Designing a minibinder against a DUF3795 domain protein

The binder covers a surface of short helices and loops, rich in arginine and lysine and dotted with tyrosines. It belongs to a DUF3795 domain-containing protein from a Candidatus Lokiarchaeota archaeon.

Target sequence: MDLNQYKGLDLVTYCGLWCGACPSFHRGRCKGCRTTENKNPKKKKCGYGIRKCCKDRGIEYCGQCDAYPCSKINRLITSQKGRKEYDYRHNIPQNFQMIKKEGFEKWLQYQQEKWKCGQCGGHGVFYNLICWECKNPVEL

Starting binder, 84 residues: GLIRIIRIILRRNRGILFDIIIELFEFEGDDADDDEEENSPKGRRRRRRINLLFELQRAIQEGDPEAVIKYFIKYIIARIAALN

Here is the predicted structure of the unmutated complex.
């Protein structure tokens, strides 16, 4: 999928993930957290309540919240501990720390390089840990 | 037979198999959509099904048609058991 059409927060979730590395986004089943275009009922809302919480508070993501880290985000961050397939969740605190220290644009650039496939230059995805285009394993 | 068919798919267009298993991962409810207790019997059975899907994914990547069939059958059996 060509990601050049997306700008700013378009592909950044309320919980601190980058949709450019999401397999559900590349499949087209999820259009992201910040759009009204999702047709799949499961993708219209967040099962962790984080999207609603951020919208109610008028913040762009959890890292901006005075109460961060709270029980809502901690439930996601600590889910499935010990499994590398879920490390994208476990790394959310580092995402927010980098955004705070280095800035949002530098963090976004880092995500694009981190998930770039070393074999074909395509899009590596979290969870499955494969390149979406060539299906080779991604190394992190 | 079935092994030969899977071997041909693995050599010529394994992307079809990856599309199927990505759908199976999403059938398991995508972890963002499910807050089932990790240590409950239902949560442990779901984790086993997901682990079988990761083994199936590995078998597809390695081009091993016998392992593809093995882990797909194991997944289907575990899925049917979850309907009860």
């Amino acid at each position: 999928m060509d990601l050049n059409q997306y700008k700013g927060l378009d592909l950044v979730t309320y919980c601190g993930l980058w949709c450019g590395a999401c397999p559900s986004f590349h499949r087209g089943r999820c259009k992201g957290c910040r759009t009204t275009e999702n047709k799949n009922p499961k993708k219209k809302k967040c099962g962790y309540g984080i999207r609603k919480c951020c919208k109610d508070r008028g913040i762009e993501y959890c890292g901006q919240c005075d109460a961060y880290p709270c029980s809502k985000i901690n439930r996601l961050i600590t889910s499935q501990k010990g499994r590398k397939e879920y490390d994208y969740r476990h790394n959310i605190p580092q995402n927010f720390q980098m955004i705070k220290k280095e800035g949002f644009e530098k963090w976004l650039q880092y995500q694009q390089e981190k998930w770039k496939c070393g074999q074909c230059g395509g899009h590596g995805v979290f969870y499955n840990l494969i390149c979406w285009e060539c299906k080779n394993p991604v190394e992190l | 037979g079935l092994i030969r068919i899977i071997r041909i798919i693995l050599r010529r267009n394994r992307g079809i198999l990856f599309d199927i298993i990505i759908e199976l991962f999403e059938f398991e409810g995508d972890d963002a959509d499910d807050d089932e207790e990790e240590n409950s019997p239902k949560g442990r059975r779901r984790r086993r099904r997901i682990n079988l899907l990761f083994e199936l994914q590995r078998a597809i990547q390695e081009g091993d048609p016998e392992a593809v069939i093995k882990y797909f059958i194991k997944y289907i059996i575990a899925r049917i058991a979850a309907l009860n």

Every structure and binding outcome here comes from prediction, and nothing has been measured. Each candidate is built on the running best and compared with it. Swapped residues are always the binder's, and the partners they contact are the target's.

1. The first candidate changes Ile22 to Glu, Glu23 to Gln, Asp31 to Gln and Arg47 to Glu. Ile22 rests against target Arg27 and Trp132, Glu23 pairs with Arg27 and Arg29, Asp31 pairs with Arg89, and Arg47 touches Arg83. With these swaps, the predicted verdict is a large impairment. No reliable pose emerges. Losing salt bridges and a nonpolar contact together may be responsible.

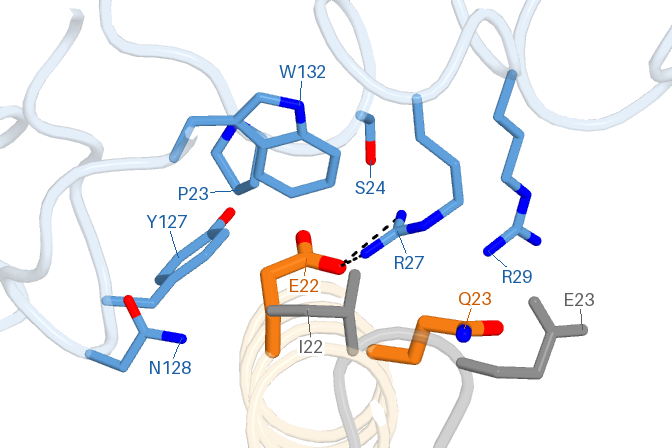
Ile22 to Glu and Glu23 to Gln near target Arg27, Arg29 and Trp132, with old side chains gray, new ones orange and target residues blue. These views use one predicted model apiece and draw its polar contacts as dashes; the text follows the consensus of the predictions, so the two can differ.

2. Gly29, in helix 1, has no lasting contact and goes to His. The target is expected to find this a tighter partner, and it becomes the running best. His29 hydrogen-bonds to target Tyr86 and lies against it and Tyr127, while the pose shifts. A polar ring probably suits these tyrosines by offering both surface and a bonding partner.

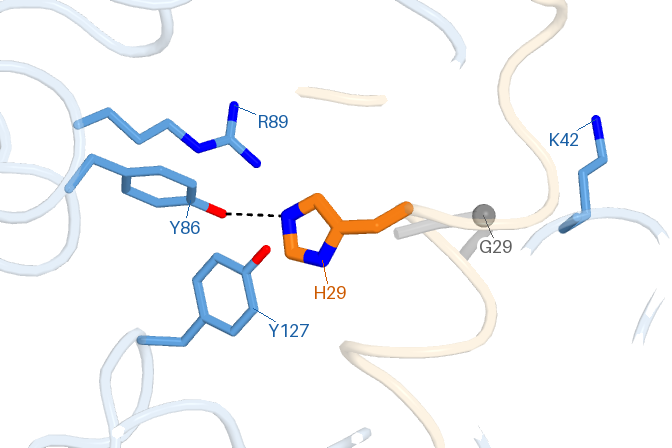
Gly29 to His, with target Tyr86 and Tyr127.

3. Phe54, which leans from helix 2 onto target Arg83, Glu85 and Tyr86, goes to Lys. Predicted binding strength seems level with the running best. Lys54 forms a salt bridge with Glu85 but sits near the like charge of Arg83, so gain and cost may cancel.

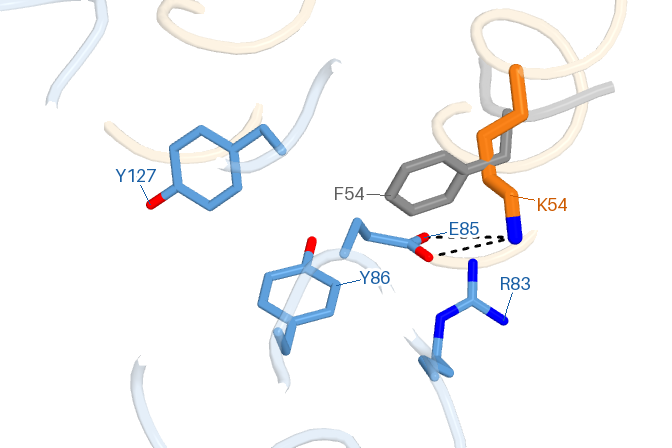
Phe54 to Lys, with target Arg83, Glu85 and Tyr86.

4. Ile50, in helix 2, grazes target Gln80 and Tyr86 and goes to Val. On this prediction, the swap would make binding essentially no different. Val50 still brushes Tyr86, and the position is probably too peripheral for one methyl group to matter.

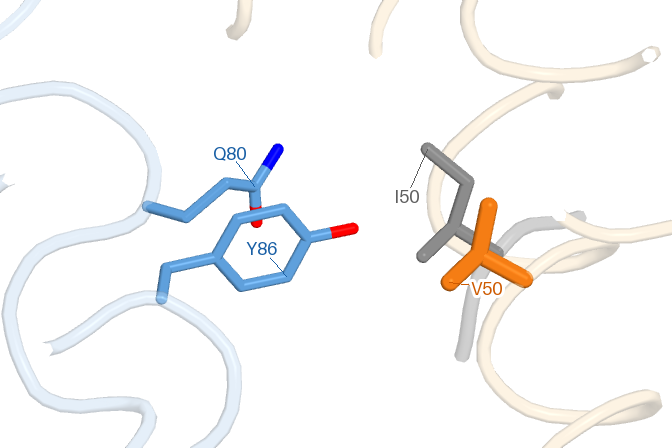
Ile50 to Val, with target Gln80 and Tyr86.

5. Glu26, in helix 1, goes to Asn. The glutamate hydrogen-bonds to target Ser24 and pairs with Arg27 and Arg29. The computed verdict for binding is no real change. Asn26 gives up the salt bridges but keeps the Ser24 bond and touches Pro23, suggesting that charge is dispensable here.

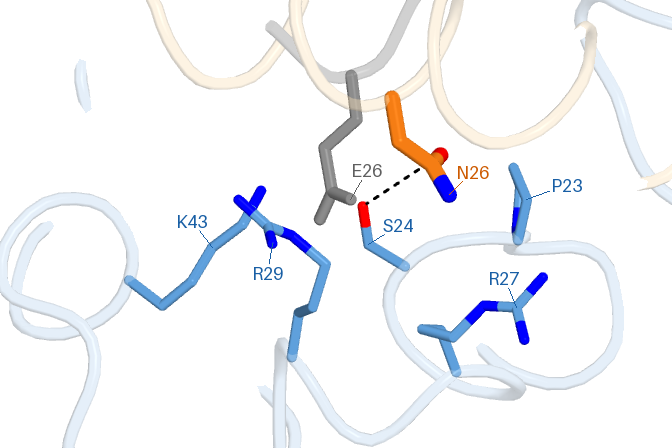
Glu26 to Asn, with target Pro23, Ser24, Arg27 and Arg29.

6. Glu23, salt-bridged from helix 1 to target Arg27, goes to Asp. The target is predicted to find this much the same partner. The shorter acid still reaches Arg27.

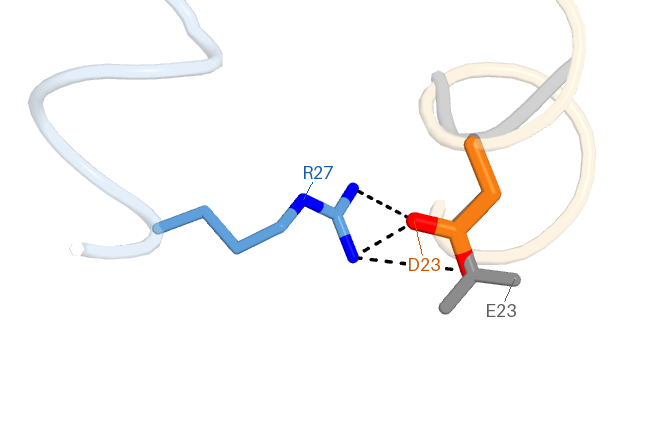
Glu23 to Asp, with target Arg27.

7. The same Glu23, paired with target Arg27, goes to Ser. Modelled binding strength seems on a par with the running best. Ser23 only skims Arg27, while binder Ile22 and Phe25 gain contacts. Either the salt bridge contributes little or these neighbours compensate.

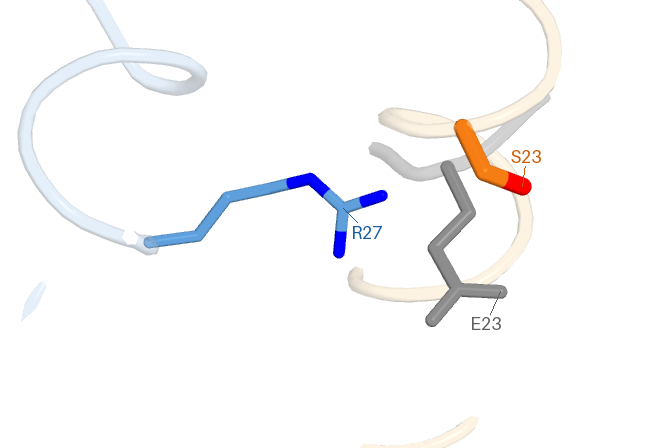
Glu23 to Ser, with target Arg27.

8. Glu26, bonded to target Ser24, Arg27 and Arg29, goes to Tyr. On this prediction, the swap would make binding weaker. Tyr26 lies against Ser24 and Arg29 without the hydrogen bond or salt bridges. Since Asn is tolerated, the likelier cause is the lost Ser24 bond or the ring's bulk.

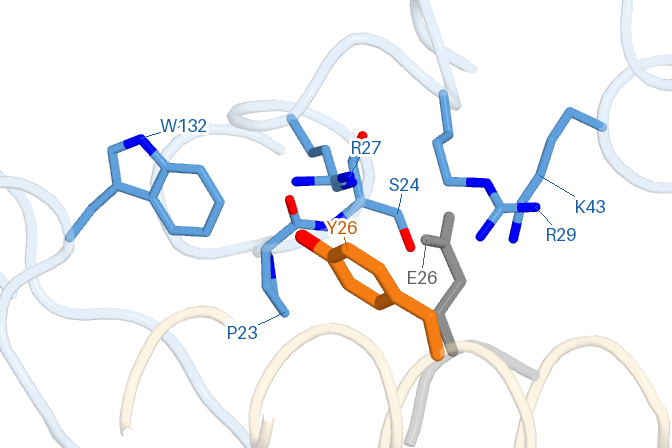
Glu26 to Tyr, with target Ser24, Arg27 and Arg29.

9. This candidate takes Phe18 to Ile, Phe25 to Ala, Glu26 to Lys and Asn51 to Asp. Phe18 covers target Ile130 and Lys135, Phe25 grazes Asn128, Glu26 holds Ser24, Arg27 and Arg29, and Asn51 hydrogen-bonds to Arg83. The predicted verdict is a severe impairment. Ile18 loses Ile130 and Ala25 makes no lasting contact, although Asp51 pairs with Arg83. Lys26 keeps the Ser24 bond but approaches target Lys43. Repulsion and lost packing may both contribute.

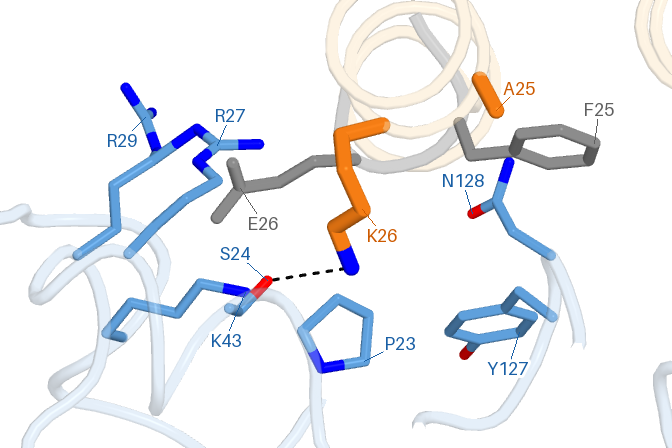
Glu26 to Lys and Phe25 to Ala, with target Ser24, Lys43 and Asn128.

10. Gln57, in helix 2, goes to Ser. The glutamine presses on target Asn128 and hydrogen-bonds to its side chain and backbone. The target is expected to find this a far tighter partner, making it the running best. Ser57 retains a bond to Asn128, binder Arg14 reaches the backbone of target Lys135, and binder Phe18 meets Asn128. The smaller residue may let helix 1 settle, though the contacts hardly explain so large a gain.

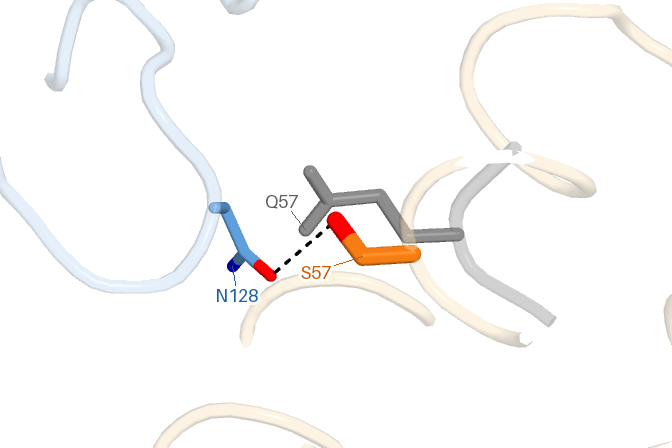
Gln57 to Ser, with target Asn128.

11. The swaps are Phe18 to Gln, Ile22 to Thr, Ala32 to Glu and Asp33 to Gly. Phe18 lies against target Asn128, Ile130 and Lys135, and Ile22 against Pro23 and Tyr127, while the two loop residues have no stable partner. Predicted binding strength seems higher than for the running best, and all four swaps are carried forward. Gln18 and Thr22 hydrogen-bond to Asn128, Glu32 engages Tyr48 and Arg89, and Gly33 makes a backbone hydrogen bond with Arg75. Better polar matching is a plausible reason, but no single swap can be credited.

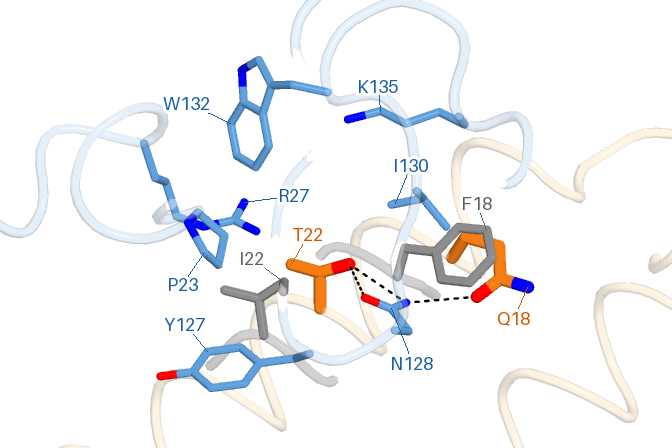
Ile22 to Thr and Phe18 to Gln, with target Pro23, Asn128 and Ile130.

12. Next come Glu23 to Gln, Phe25 to Tyr, Glu26 to Phe and Asn51 to Lys. Glu23 pairs with target Arg27, Phe25 rests on Tyr127 and Asn128, Glu26 holds Ser24, Arg27 and Arg29, and Asn51 bonds to Arg83. On this prediction, binding would be weaker. Gln23 hydrogen-bonds to Arg27 and Tyr25 keeps the same partners, but Phe26 and Lys51 touch the target without polar bonds. The ring at 26 is a suspect, given the result with Tyr.

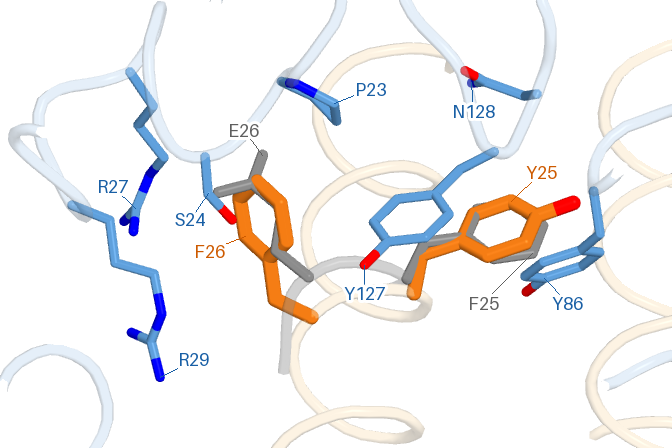
Glu26 to Phe and Phe25 to Tyr, with target Ser24, Tyr127 and Asn128.

13. This candidate changes Phe25 to Met, Glu26 to Asp, Glu32 to Lys and Glu38 to Arg. Phe25 touches target Tyr127 and Asn128, Glu26 holds Ser24, Arg27 and Arg29, Glu32 engages Tyr48 and Arg89, and Glu38 meets Ser79 and the Gln80 backbone. The computed verdict is a large impairment. The pose shifts, Met25 lies against Tyr86 and Tyr127, and Asp26 keeps the polar bonds. Lys32 and Arg38 make only glancing contact, probably because positive loop residues suit this basic surface poorly.

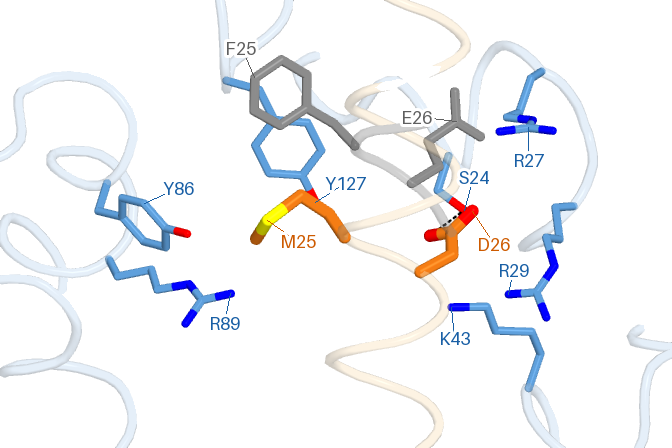
Glu26 to Asp and Phe25 to Met, with target Ser24, Tyr86 and Tyr127.

14. Here Arg14 goes to Ser, Glu26 to Gln, His29 to Ile and Phe54 to Tyr. Arg14 bonds to target Lys135 and Asn136, Glu26 to Ser24, Arg27 and Arg29, and His29 to Tyr86, while Phe54 spans Arg83, Glu85, Tyr86 and Tyr127. The target is predicted to find this a far looser partner. Ser14 loses contact, Gln26 bonds to the Pro23 backbone instead, Ile29 keeps only Tyr127, and Tyr54 touches Lys84 and Glu85. Losing anchors along helix 1 is the likely cause.

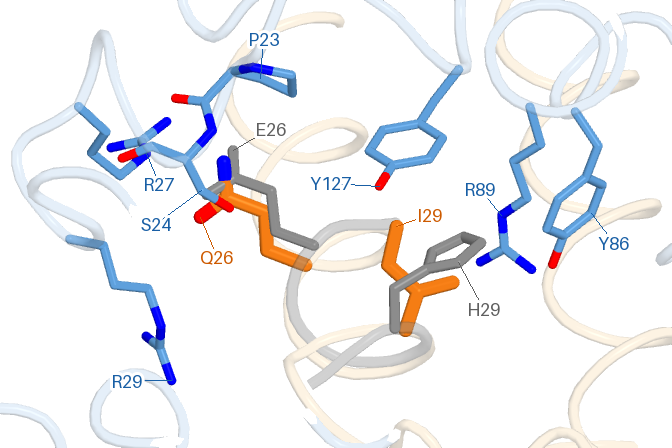
Glu26 to Gln and His29 to Ile, with target Pro23, Tyr86 and Tyr127.

15. The swaps are Glu23 to Ile, Phe25 to Leu, Glu26 to Asp and Asp35 to Gln. Glu23 pairs with target Arg27, Phe25 touches Tyr127 and Asn128, Glu26 holds Ser24, Arg27 and Arg29, and Asp35 has no regular partner. Modelled binding strength seems level with the running best. Ile23 touches Arg27, Leu25 keeps Tyr127, and Gln35 meets Arg75. Asp26 preserves the polar bonds and adds Lys43, so it is unlikely to explain candidate 13's decline by itself.

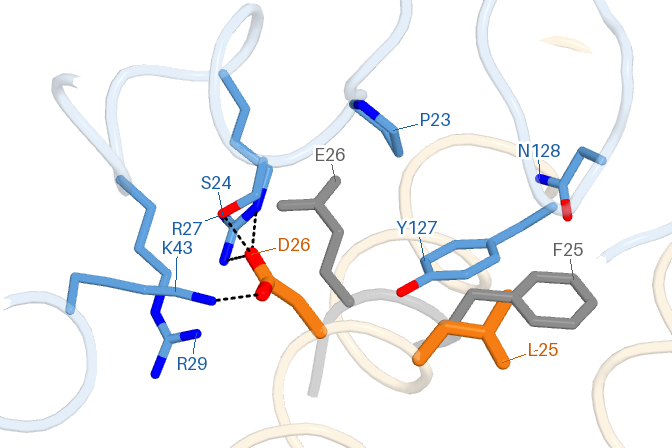
Glu26 to Asp and Phe25 to Leu, with target Ser24, Lys43 and Tyr127.

16. This candidate takes Arg14 to Leu, Glu26 to Leu, Glu36 to Trp and Asn51 to Asp. Arg14 bonds to target Lys135 and Asn136, Glu26 to Ser24, Arg27 and Arg29, and Asn51 to Arg83, while Glu36 grazes Arg75. On this prediction, the swaps would weaken binding. Trp36 makes a backbone bond with Arg75 and Asp51 pairs with Arg83, but neither leucine can replace the lost polar bonds, which probably outweigh those gains.

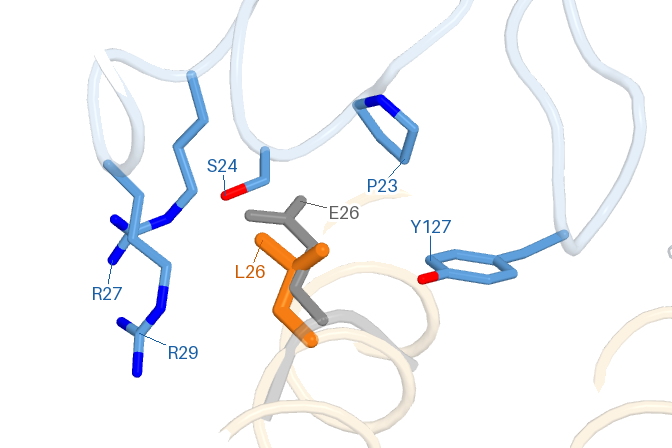
Glu26 to Leu, with target Ser24, Arg27 and Arg29.

17. The swaps are Phe27 to Met, Glu36 to Gly, Glu38 to Asp and Phe54 to Tyr. Phe27 touches target Arg29, Glu36 brushes Arg75, Glu38 meets Ser79 and Gln80, and Phe54 spans Arg83, Glu85, Tyr86 and Tyr127. The predicted verdict is no appreciable change. Met27 only grazes Arg29, Gly36 makes a backbone bond with Arg75, Asp38 keeps the same partners, and Tyr54 loses Arg83 but bonds to the Tyr127 backbone. These small trades seem to balance.

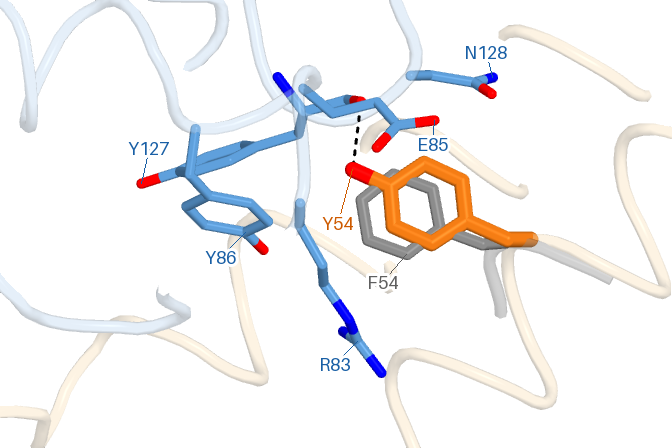
Phe54 to Tyr, with target Arg83, Glu85, Tyr86 and Tyr127.

The overall best is candidate 11, which carries Gln18, Thr22, His29, Glu32, Gly33 and Ser57. Its modelled interface is confident, and it is predicted to bind far better than the start.

Final sequence: GLIRIIRIILRRNRGILQDIITELFEFEHDDEGDDEEENSPKGRRRRRRINLLFELSRAIQEGDPEAVIKYFIKYIIARIAALN

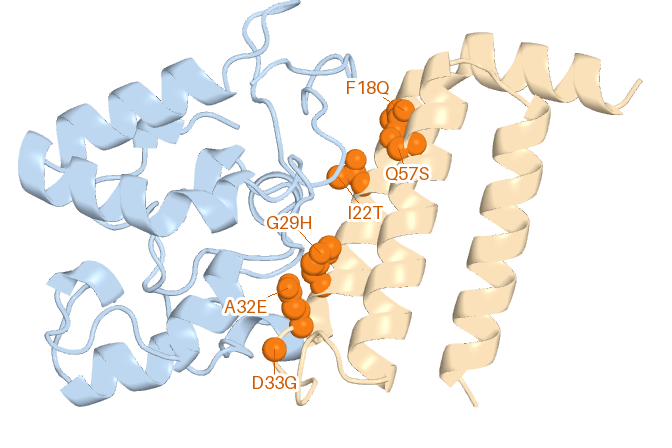
The final complex, with the target pale blue, the binder pale orange and side chains that differ from the start as orange spheres.

The predictions favor a binder whose first helix and following loop make well-placed polar contacts. The clearest evidence supports His at binder position 29, against target Tyr86 and Tyr127, and a small Ser at 57, near target Asn128. Position 26 suits Glu, Asp or Asn, which can bond to target Ser24. Grouped swaps lend weaker support to Arg14 by target Lys135 and Asn136, Gln18 and Thr22 by Asn128, and loop acids at 32 and 38, facing Arg89 and Gln80. Binder positions 23, 50 and 54 tolerate some variation. The predictions argue against aromatic or nonpolar side chains at 26 and, less directly, against positive charge at 26, 32 or 38 and against removing the hydrogen bonds at 14 and 29.